# Design review: an antibody Fv against a Gammaproteobacteria histidine kinase

Target histidine kinase, possibly a single domain (residues unprefixed): MNQPLPQRPENTDGPAVVDSPLTDAECQARKAEFLAMLSHELRTPLSVIKLYVEAIQDGMYDNQDLAFARLDAKFQEFEHLMDELLQRGKE

Starting Fv (heavy chain H:, light chain L:, each numbered sequentially): VH: EVQLVESGGGLVQPGGSLRLSCAASGFTSSIVRVHWVRQAPGKGLEWVAYIRTSGSKTDYADSVKGRFTISADTSKNTAYLQMNSLRAEDTAVYYCSRISTSSEDVFALAYWGQGTLVTVSS VL: DIQMTQSPSSLSASVGDRVTITCRASQAIDDFLAWYQQKPGKAPKLLIYAADTLQSGVPSRFSGSGSGTDFTLTISSLQPEDFATYYCQSYLTSYTFGQGTKVEIK

Backbone model:
């Protein structure tokens, strides 16, 4: 996200031509949209993990090794998503 | 043979109460998670409530919250739906349903009873 | 609260037709979507779970696809016993059913 450009100093003649940087309100709105998107992106995989944890607690699986392997796979997907989101935050 | 059998439906006046039962037989495990789903005449399916006996967790649709109570007696392999303060819009066939227990992540409603009719009418 | 929208609400088709029914979730539900078939006077029957996985005993002419918010049930060659009402259902964070799609004989 680019910072607003400062208005360059003018000489004593005519007005400066300045890019129109984002206002504080526009910057805050973009930040709020990103945080909302991040919240939705993280909520779904956490809901999936919770579903598998509850299923294991309920004894739904005959094969416990398979159940924990599936849960581990969902944690790996979550870690990958976090890495992607952290990379976006560096931009 | 796996079976779910609902009972306890009938005719009741608005403001009345009924208790539905869902008896399970032929399952290899005791009741752990049961759902109630209803269907008003000529209408679609509406999820009503569920219970997880592990951790004694329950949840309800907003339309019935505070009026209906789901419970289970694992020793009898039976779930119940206590329906209080009944309204005309609660008129429906009430199904009990269970998820499958398998290695295939079946969280969907694999087993259904035949339904029991509840009519709320003056 | 997740809303499930099916399309169409009803359709008329002939034996042998390819039938497609869609379901849209108001929020992402990954692949935690089921399809049910219901015939008059009967309880619903699970056809497909996890968006695309056929329940045991369900004919291979039924298939499902999709993930996230957009899902499809397809019947590749409609049979006389397939005239019924079909429902989608989310089961990730809520257990909401779609309004149903009635498949009628033309």
């Amino acid at each position: 996200m680019n910072q607003p450009l400062p208005q360059r100093p003018e000489n004593t003649d005519g007005p400066a031509v300045v890019d129109s940087p984002l206002t504080d309100a526009e910057c805050q709105a973009r930040k709020a949209e990103f945080l909302a998107m991040l919240s939705h992106e993280l909520r779904t995989p956490l809901s999936v993990i919770k579903l598998y944890v509850e299923a294991i607690q309920d004894g739904m699986y005959d094969n416990q090794d398979l159940a924990f392997a599936r849960l581990d796979a969902k944690f790996q997907e979550f870690e990958h998503l976090m890495d992607e989101l952290l990379q976006r935050g560096k931009e | 043979e796996v079976q779910l059998v609902e009972s306890g439906g009938g005719l009741v006046q608005p403001g009345g109460s009924l208790r539905l039962s869902c008896a399970a037989s032929g399952f290899t495990s005791s009741i752990v998670r049961v759902h109630w789903v209803r269907q008003a005449p000529g209408k679609g399916l509406e999820w009503v409530a569920y219970i997880r006996t592990s951790g004694s967790k329950t949840d309800y649709a907003d339309s019935v919250k505070g009026r209906f109570t789901i419970s289970a007696d694992t020793s009898k392999n039976t779930a119940y739906l206590q329906m209080n303060s009944l309204r005309a819009e609660d008129t429906a066939v009430y199904y009990c349903s269970r998820i499958s227990t398998s290695s295939e992540d079946v969280f969907a409603l694999a087993y259904w009873g035949q339904g029991t009719l509840v009519t709320v009418s003056s | 609260d997740i809303q499930m929208t099916q399309s169409p609400s009803s359709l008329s088709a002939s034996v042998g037709d390819r039938v497609t029914i869609t379901c849209r979730a108001s929020q992402a539900i990954d692949d935690f979507l089921a399809w049910y078939q219901q015939k008059p006077g009967k309880a619903p029957k699970l056809l497909i779970y996890a968006a695309d996985t056929l329940q045991s005993g369900v004919p291979s002419r039924f298939s499902g696809s999709g993930s996230g918010t957009d899902f499809t049930l397809t019947i590749s060659s409609l049979q006389p016993e397939d005239f019924a009402t079909y429902y989608c259902q989310s089961y990730l964070t809520s257990y909401t059913f779609g309004q149903g799609t009635k498949v009628e004989i033309k």

All structures and binding outcomes described here were predicted by a model, not measured.

## Step 1: H:S103D and L:D30S

H:S103 hydrogen-bonded to target R70 through its backbone, and L:D30 grazed T44, V48 and K74. The two replacements were predicted to leave binding about the same and were dropped. H:D103 added hydrogen bonds to the backbone of D62 and N63, but repulsion from the D62 side chain may have offset them.

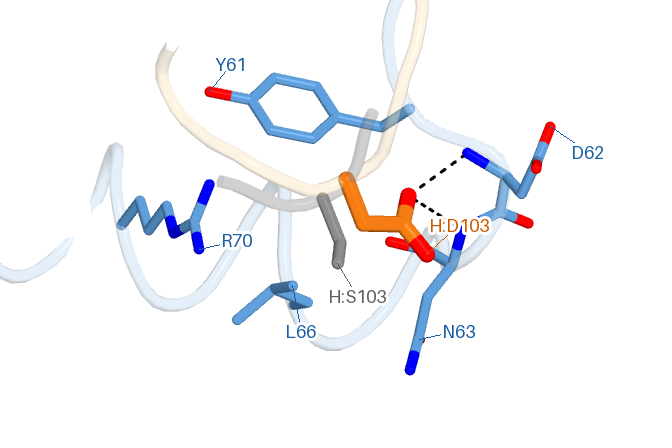
H:S103D near Y61, D62, N63, L66 and R70, with the old side chain gray, the new one orange and target residues blue. Dashes in these pictures mark polar contacts in a single prediction; the discussion ignores those that don't recur across predictions.

## Step 2: H:I99L, H:S102I, L:D30Y and L:F32Y

H:I99 rested on M60, H:S102 hydrogen-bonded to it backbone to backbone, L:D30 skimmed T44 and V48, and L:F32 covered V48 and L51. Expected binding hardly moved. L:Y30 settled against T44 and V48, while H:L99 and L:Y32 preserved the old contacts. Losing the backbone bond, and the H:F107 contact with M60, possibly cancelled any gain.

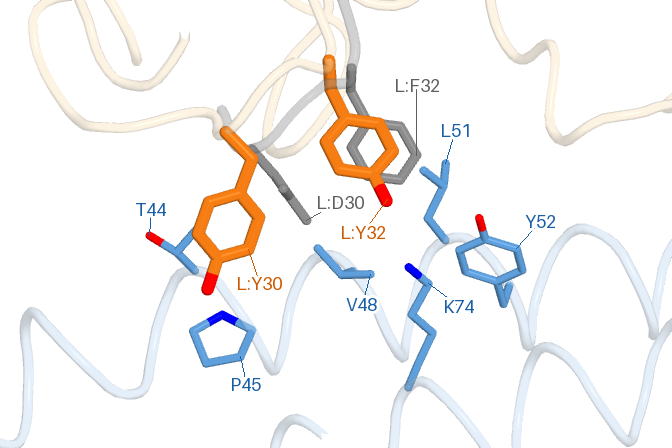
L:F32Y and L:D30Y beside T44, V48 and L51.

## Step 3: H:S102H and L:L92R

H:S102 held the backbone of M60, and L:L92 lay against S47 and V48. This variant was expected to be a far weaker binder. It could not be placed reliably on the target, so no contacts explained the loss, although a charge beside nonpolar V48 was a plausible liability.

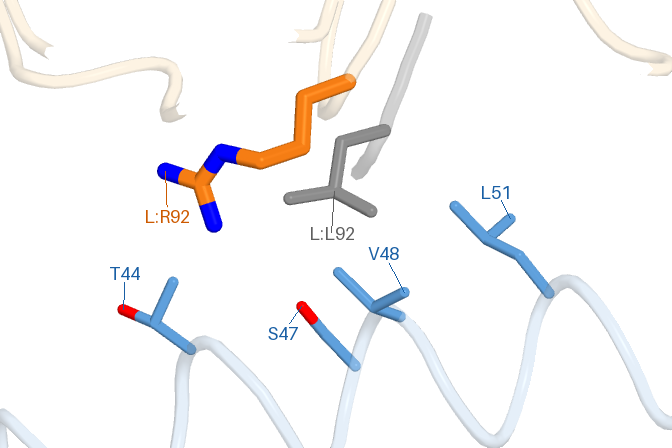
L:L92R with T44, S47, V48 and L51.

## Step 4: H:R52Y and H:F107L

H:R52 touched E54, hydrogen-bonded to Q57 and formed a salt bridge with D58, while H:F107 covered L51, Y52, A55 and M60. Replacing both was predicted to weaken binding. H:Y52 hydrogen-bonded to E54 but had no charge to pair with D58, and H:L107 lost Y52 and A55. Either loss could have been responsible.

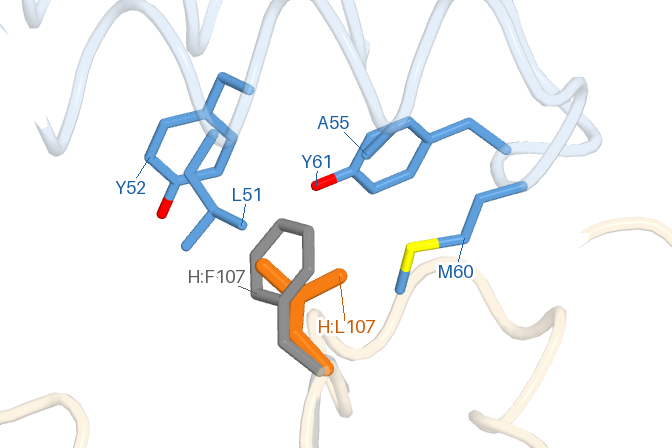
H:F107L among L51, Y52, A55 and M60.

## Step 5: H:R33Y, H:S54K, H:S102A and H:D105I

H:R33 formed salt bridges with E54 and D58, H:S54 touched D58, and H:S102 bonded to M60. H:D105 paired with R70 and hydrogen-bonded to Y52 and Y61. The result was expected to be a weaker binder. H:Y33 and H:I105 both met M60, and H:K54 bonded to the D58 backbone, probably too little to repay the lost salt bridges and hydrogen bonds.

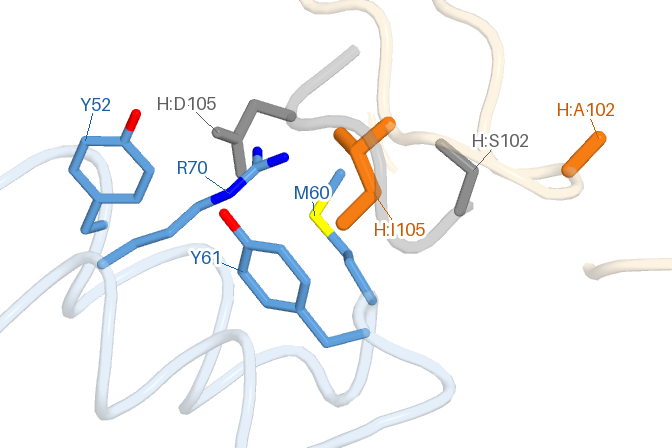
H:D105I and H:S102A near Y52, M60, Y61 and R70.

## Step 6: H:S54L, L:A28V, L:D30I and L:F32I

H:S54 sat against D58, L:A28 and L:D30 brushed T44, and L:F32 spanned V48 and L51. Together, these aliphatic replacements were predicted to weaken binding. L:I30 gained contact with T44 and P45, but H:L54 shifted to Q57 and L:I32 lost L51, perhaps because it lacked the reach of a ring.

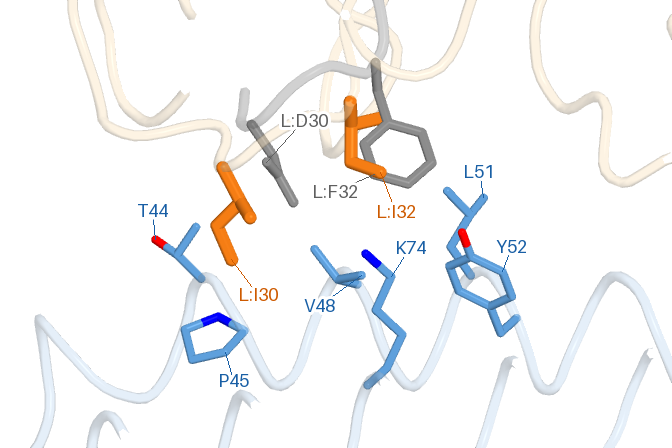
L:F32I and L:D30I alongside T44, P45, V48 and L51.

## Step 7: H:S103A and L:L92F

The H:S103 backbone bonded to R70, and L:L92 contacted S47 and V48. A weaker binder was expected from this pair, and its position was too uncertain to assign contacts. Taken with step 3, the result hinted that L:92 tolerated larger side chains poorly, though neither step isolated it.

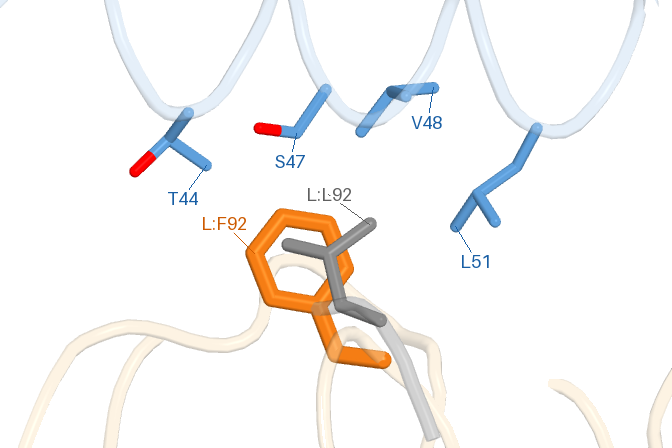
L:L92F with T44, S47, V48 and L51.

## Step 8: H:R33H and H:D105N

H:R33 paired with E54 and D58, while H:D105 engaged Y52, Y61 and R70. The replacements were predicted to weaken binding. H:H33 hydrogen-bonded to D58 and touched M60, but H:N105 made no lasting contact. Since asparagine resembles aspartate in shape, the charge at H:105 seemed to matter, although the H:R33 salt bridges were lost too.

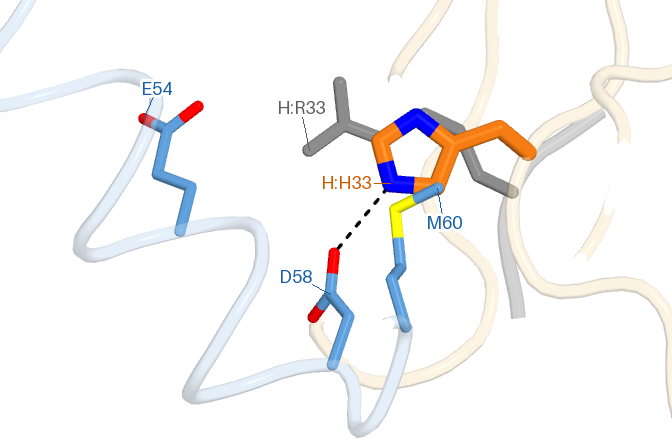
H:R33H beside E54, D58 and M60.

## Step 9: H:S54A, H:S103N, H:V106I and L:T93R

H:S54 touched D58 and H:S103 bonded to R70, whereas H:V106 only grazed M60 and L:T93 grazed S47. The variant was expected to bind about as well as the starting design, still the best design so far. H:N103 added hydrogen bonds to D62, and L:R93 reached R43 and bonded to S47. Such bonds compete with water, which may be why they brought no evident benefit.

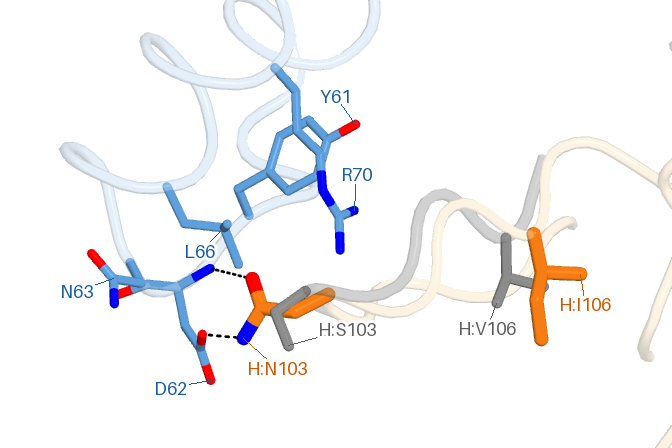
H:S103N and H:V106I near Y61, D62, L66 and R70.

## Step 10: H:R33W, H:S54A, H:T101V and H:S103D

H:R33 bridged to E54 and D58, H:S54 touched D58, H:T101 skimmed M60, and H:S103 bonded to R70. This set was predicted to strengthen binding, and all four replacements were carried forward.

H:W33 spread across L51, E54, A55 and M60 and hydrogen-bonded to D58, while H:V101 nestled against M60 and Y61. Burying this largely nonpolar surface probably outweighed the lost salt bridges. H:S54A and H:S103D had each appeared in a neutral step, making the other two the likelier contributors, but none was tested alone.

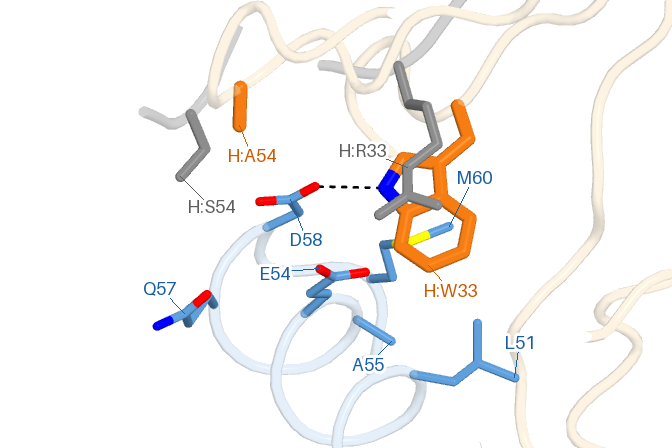
H:R33W and H:S54A with L51, E54, A55, D58 and M60.

## Step 11: L:Y91V and L:T93S

L:Y91 had no stable contact with the target, and L:T93 just reached S47. The variant was expected to be a stronger binder than the step 10 design and became the best design so far. L:S93 hydrogen-bonded to S47, and L:V91 brushed L51. Farther away, H:V101 gained A55 and H:D103 bonded to the D62 backbone, suggesting that the smaller side chains let the Fv settle more closely.

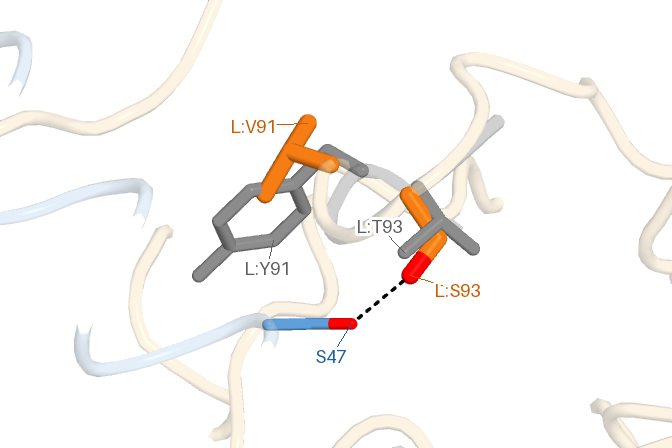
L:T93S and L:Y91V shown with S47.

## Step 12: H:I31F, H:V32M, H:R52I and L:Y95F

H:I31 and H:V32 lay at the edge of M60, and L:Y95 made no consistent contact. H:R52 now formed salt bridges with both E54 and D58 and bonded to Q57. The replacements were predicted to weaken binding greatly. H:I52 merely touched D58, and H:W33 lost L51, E54 and A55. New contacts from H:F31 and H:K57 did not compensate, so the arginine may have both paired with the acids and helped seat the tryptophan.

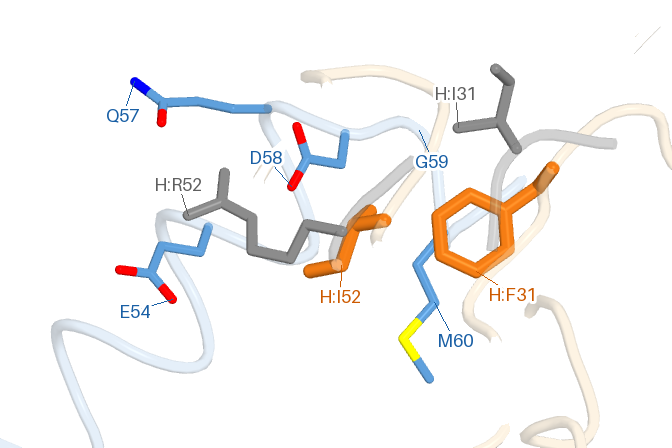
H:R52I and H:I31F near E54, Q57, D58, G59 and M60.

## Step 13: H:V32S, H:A54R, H:S100E and L:D30S

H:V32 and H:S100 grazed M60, H:A54 touched D58, and L:D30 lay on V48 near the like-charged E77. Predicted binding was essentially unchanged, so the step 11 design stayed. H:R54 bonded to the Q57 backbone and L:S30 removed the charge conflict, but lost packing at T44, A55 and Y61 may have balanced these gains.

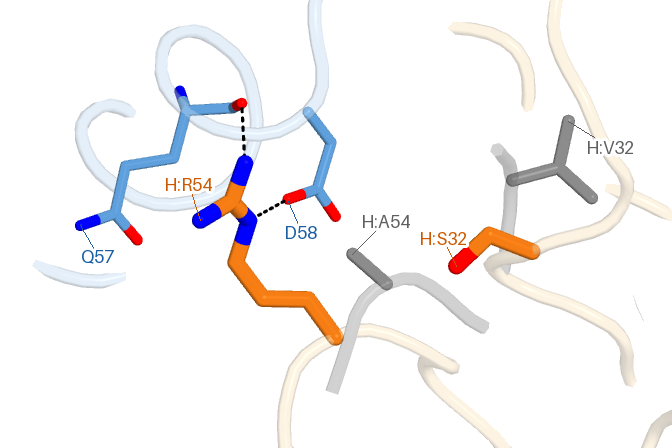
H:A54R and H:V32S beside Q57 and D58, with the old binder superimposed on the new pose.

## Step 14: H:S102L, H:D103M, H:D105Q and L:I29H

H:S102 and H:D103 bonded to the loop backbone at M60, D62 and N63, H:D105 held Y52, Y61 and R70, and L:I29 brushed T44. A much weaker binder was expected. H:M103 moved against Y52, A67 and R70, but the loop hydrogen bonds disappeared and H:Q105 found no stable partner. Dismantling this polar network was the likely cause.

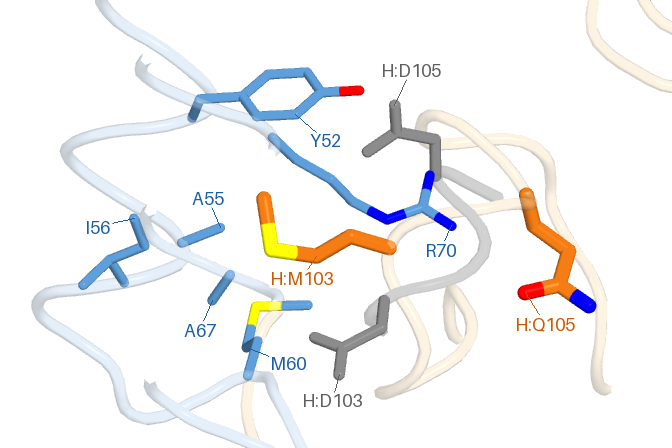
H:D103M and H:D105Q near Y52, A67 and R70, with the old binder superimposed on the new pose.

## Step 15: H:S102R, H:D105L, H:F107L and L:F32M

H:S102 bonded to M60 and H:D105 to Y52, Y61 and R70. H:F107 covered L51, Y52 and A55, and L:F32 covered V48 and L51. Changing all four was predicted to weaken binding. H:L105 found Y52, A55 and I56, while H:L107 lost A55 and L:M32 lost L51. As in step 5, nonpolar contact at H:105 appeared a poor substitute for the carboxylate, though removing two rings may also have hurt.

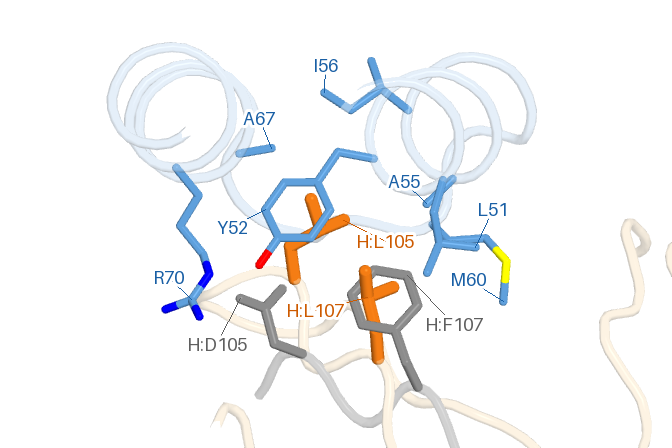
H:D105L and H:F107L among L51, Y52, A55, I56 and R70.

## Step 16: H:V106I and L:D30S

H:V106 had no persistent contact, and L:D30 sat on V48 near E77. The variant was expected to be a comparable binder and was not kept. H:I106 likewise found no partner, and L:S30 only skimmed T44 and V48. Relief from repulsion may have been traded for looser packing.

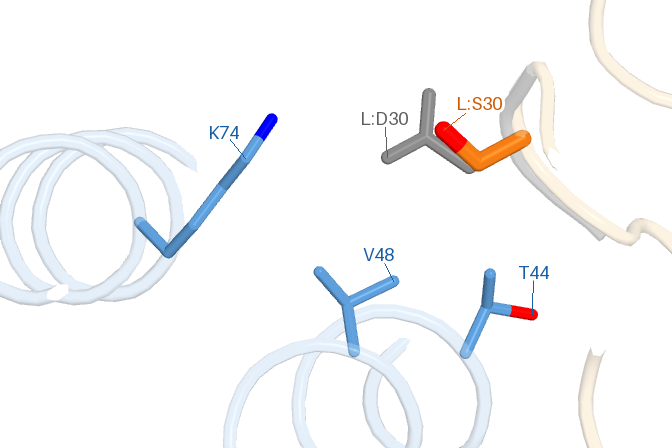
L:D30S with T44, V48 and K74.

## Step 17: H:V32S and H:I99L

H:V32 and H:I99 both touched M60 lightly. Replacing them made no appreciable difference to predicted binding, and neither replacement was kept. H:S32 grazed D58 and H:L99 grazed M60, suggesting that both positions were peripheral.

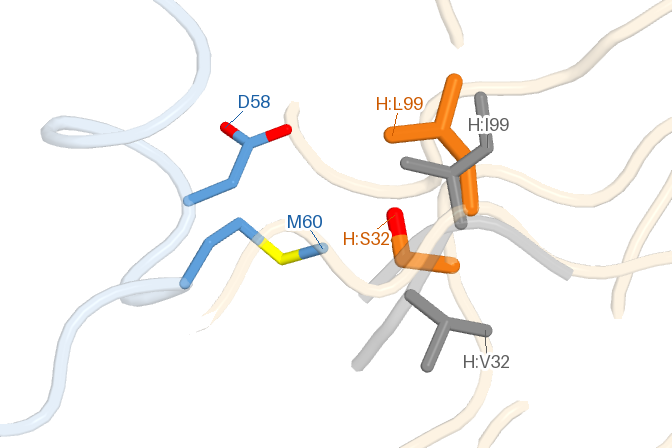
H:V32S and H:I99L near D58 and M60.

## Final design: H:R33W, H:S54A, H:T101V, H:S103D, L:Y91V and L:T93S

The step 11 design was the best overall. It was expected to be a far stronger binder than the starting Fv, and its interface was modelled with moderate confidence.

Final sequence: VH: EVQLVESGGGLVQPGGSLRLSCAASGFTSSIVWVHWVRQAPGKGLEWVAYIRTAGSKTDYADSVKGRFTISADTSKNTAYLQMNSLRAEDTAVYYCSRISVSDEDVFALAYWGQGTLVTVSS VL: DIQMTQSPSSLSASVGDRVTITCRASQAIDDFLAWYQQKPGKAPKLLIYAADTLQSGVPSRFSGSGSGTDFTLTISSLQPEDFATYYCQSVLSSYTFGQGTKVEIK

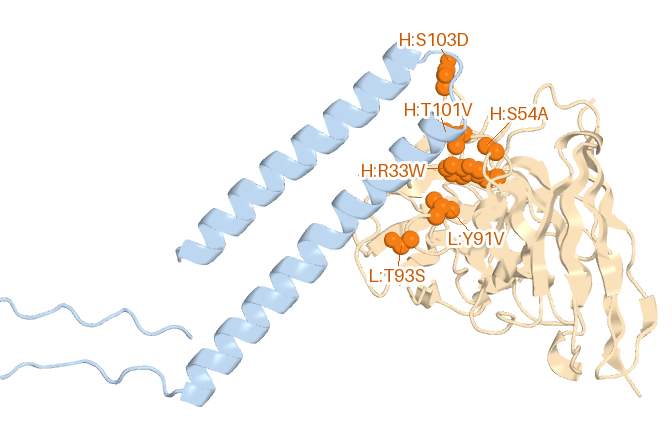
The final complex, with the target pale blue, the binder pale orange and side chains that differ from the start as orange spheres.

## What the predictions favored against this target

The predictions favored broad hydrophobic coverage from V48 to Y61: tryptophan at H:33, which could also hydrogen-bond to D58, valine at H:101, and aromatic rings at H:107 and L:32. On the light chain they favored keeping leucine at L:92, flanked by the smaller L:V91 and L:S93.

They also favored two charged anchors: arginine at H:52 for E54, Q57 and D58, and aspartate at H:105 for Y52, Y61 and R70. Extra hydrogen bonds from H:54 or H:103 gave no consistent predicted gain, while H:32, H:99, H:106 and L:30 tolerated modest changes.

Because replacements always came in groups, these preferences remained inferences. The changes to avoid were removing either anchor, exchanging the H:107 or L:32 ring for a nonaromatic side chain, and putting arginine or phenylalanine at L:92. Every variant carrying one of them was expected to be a weaker binder.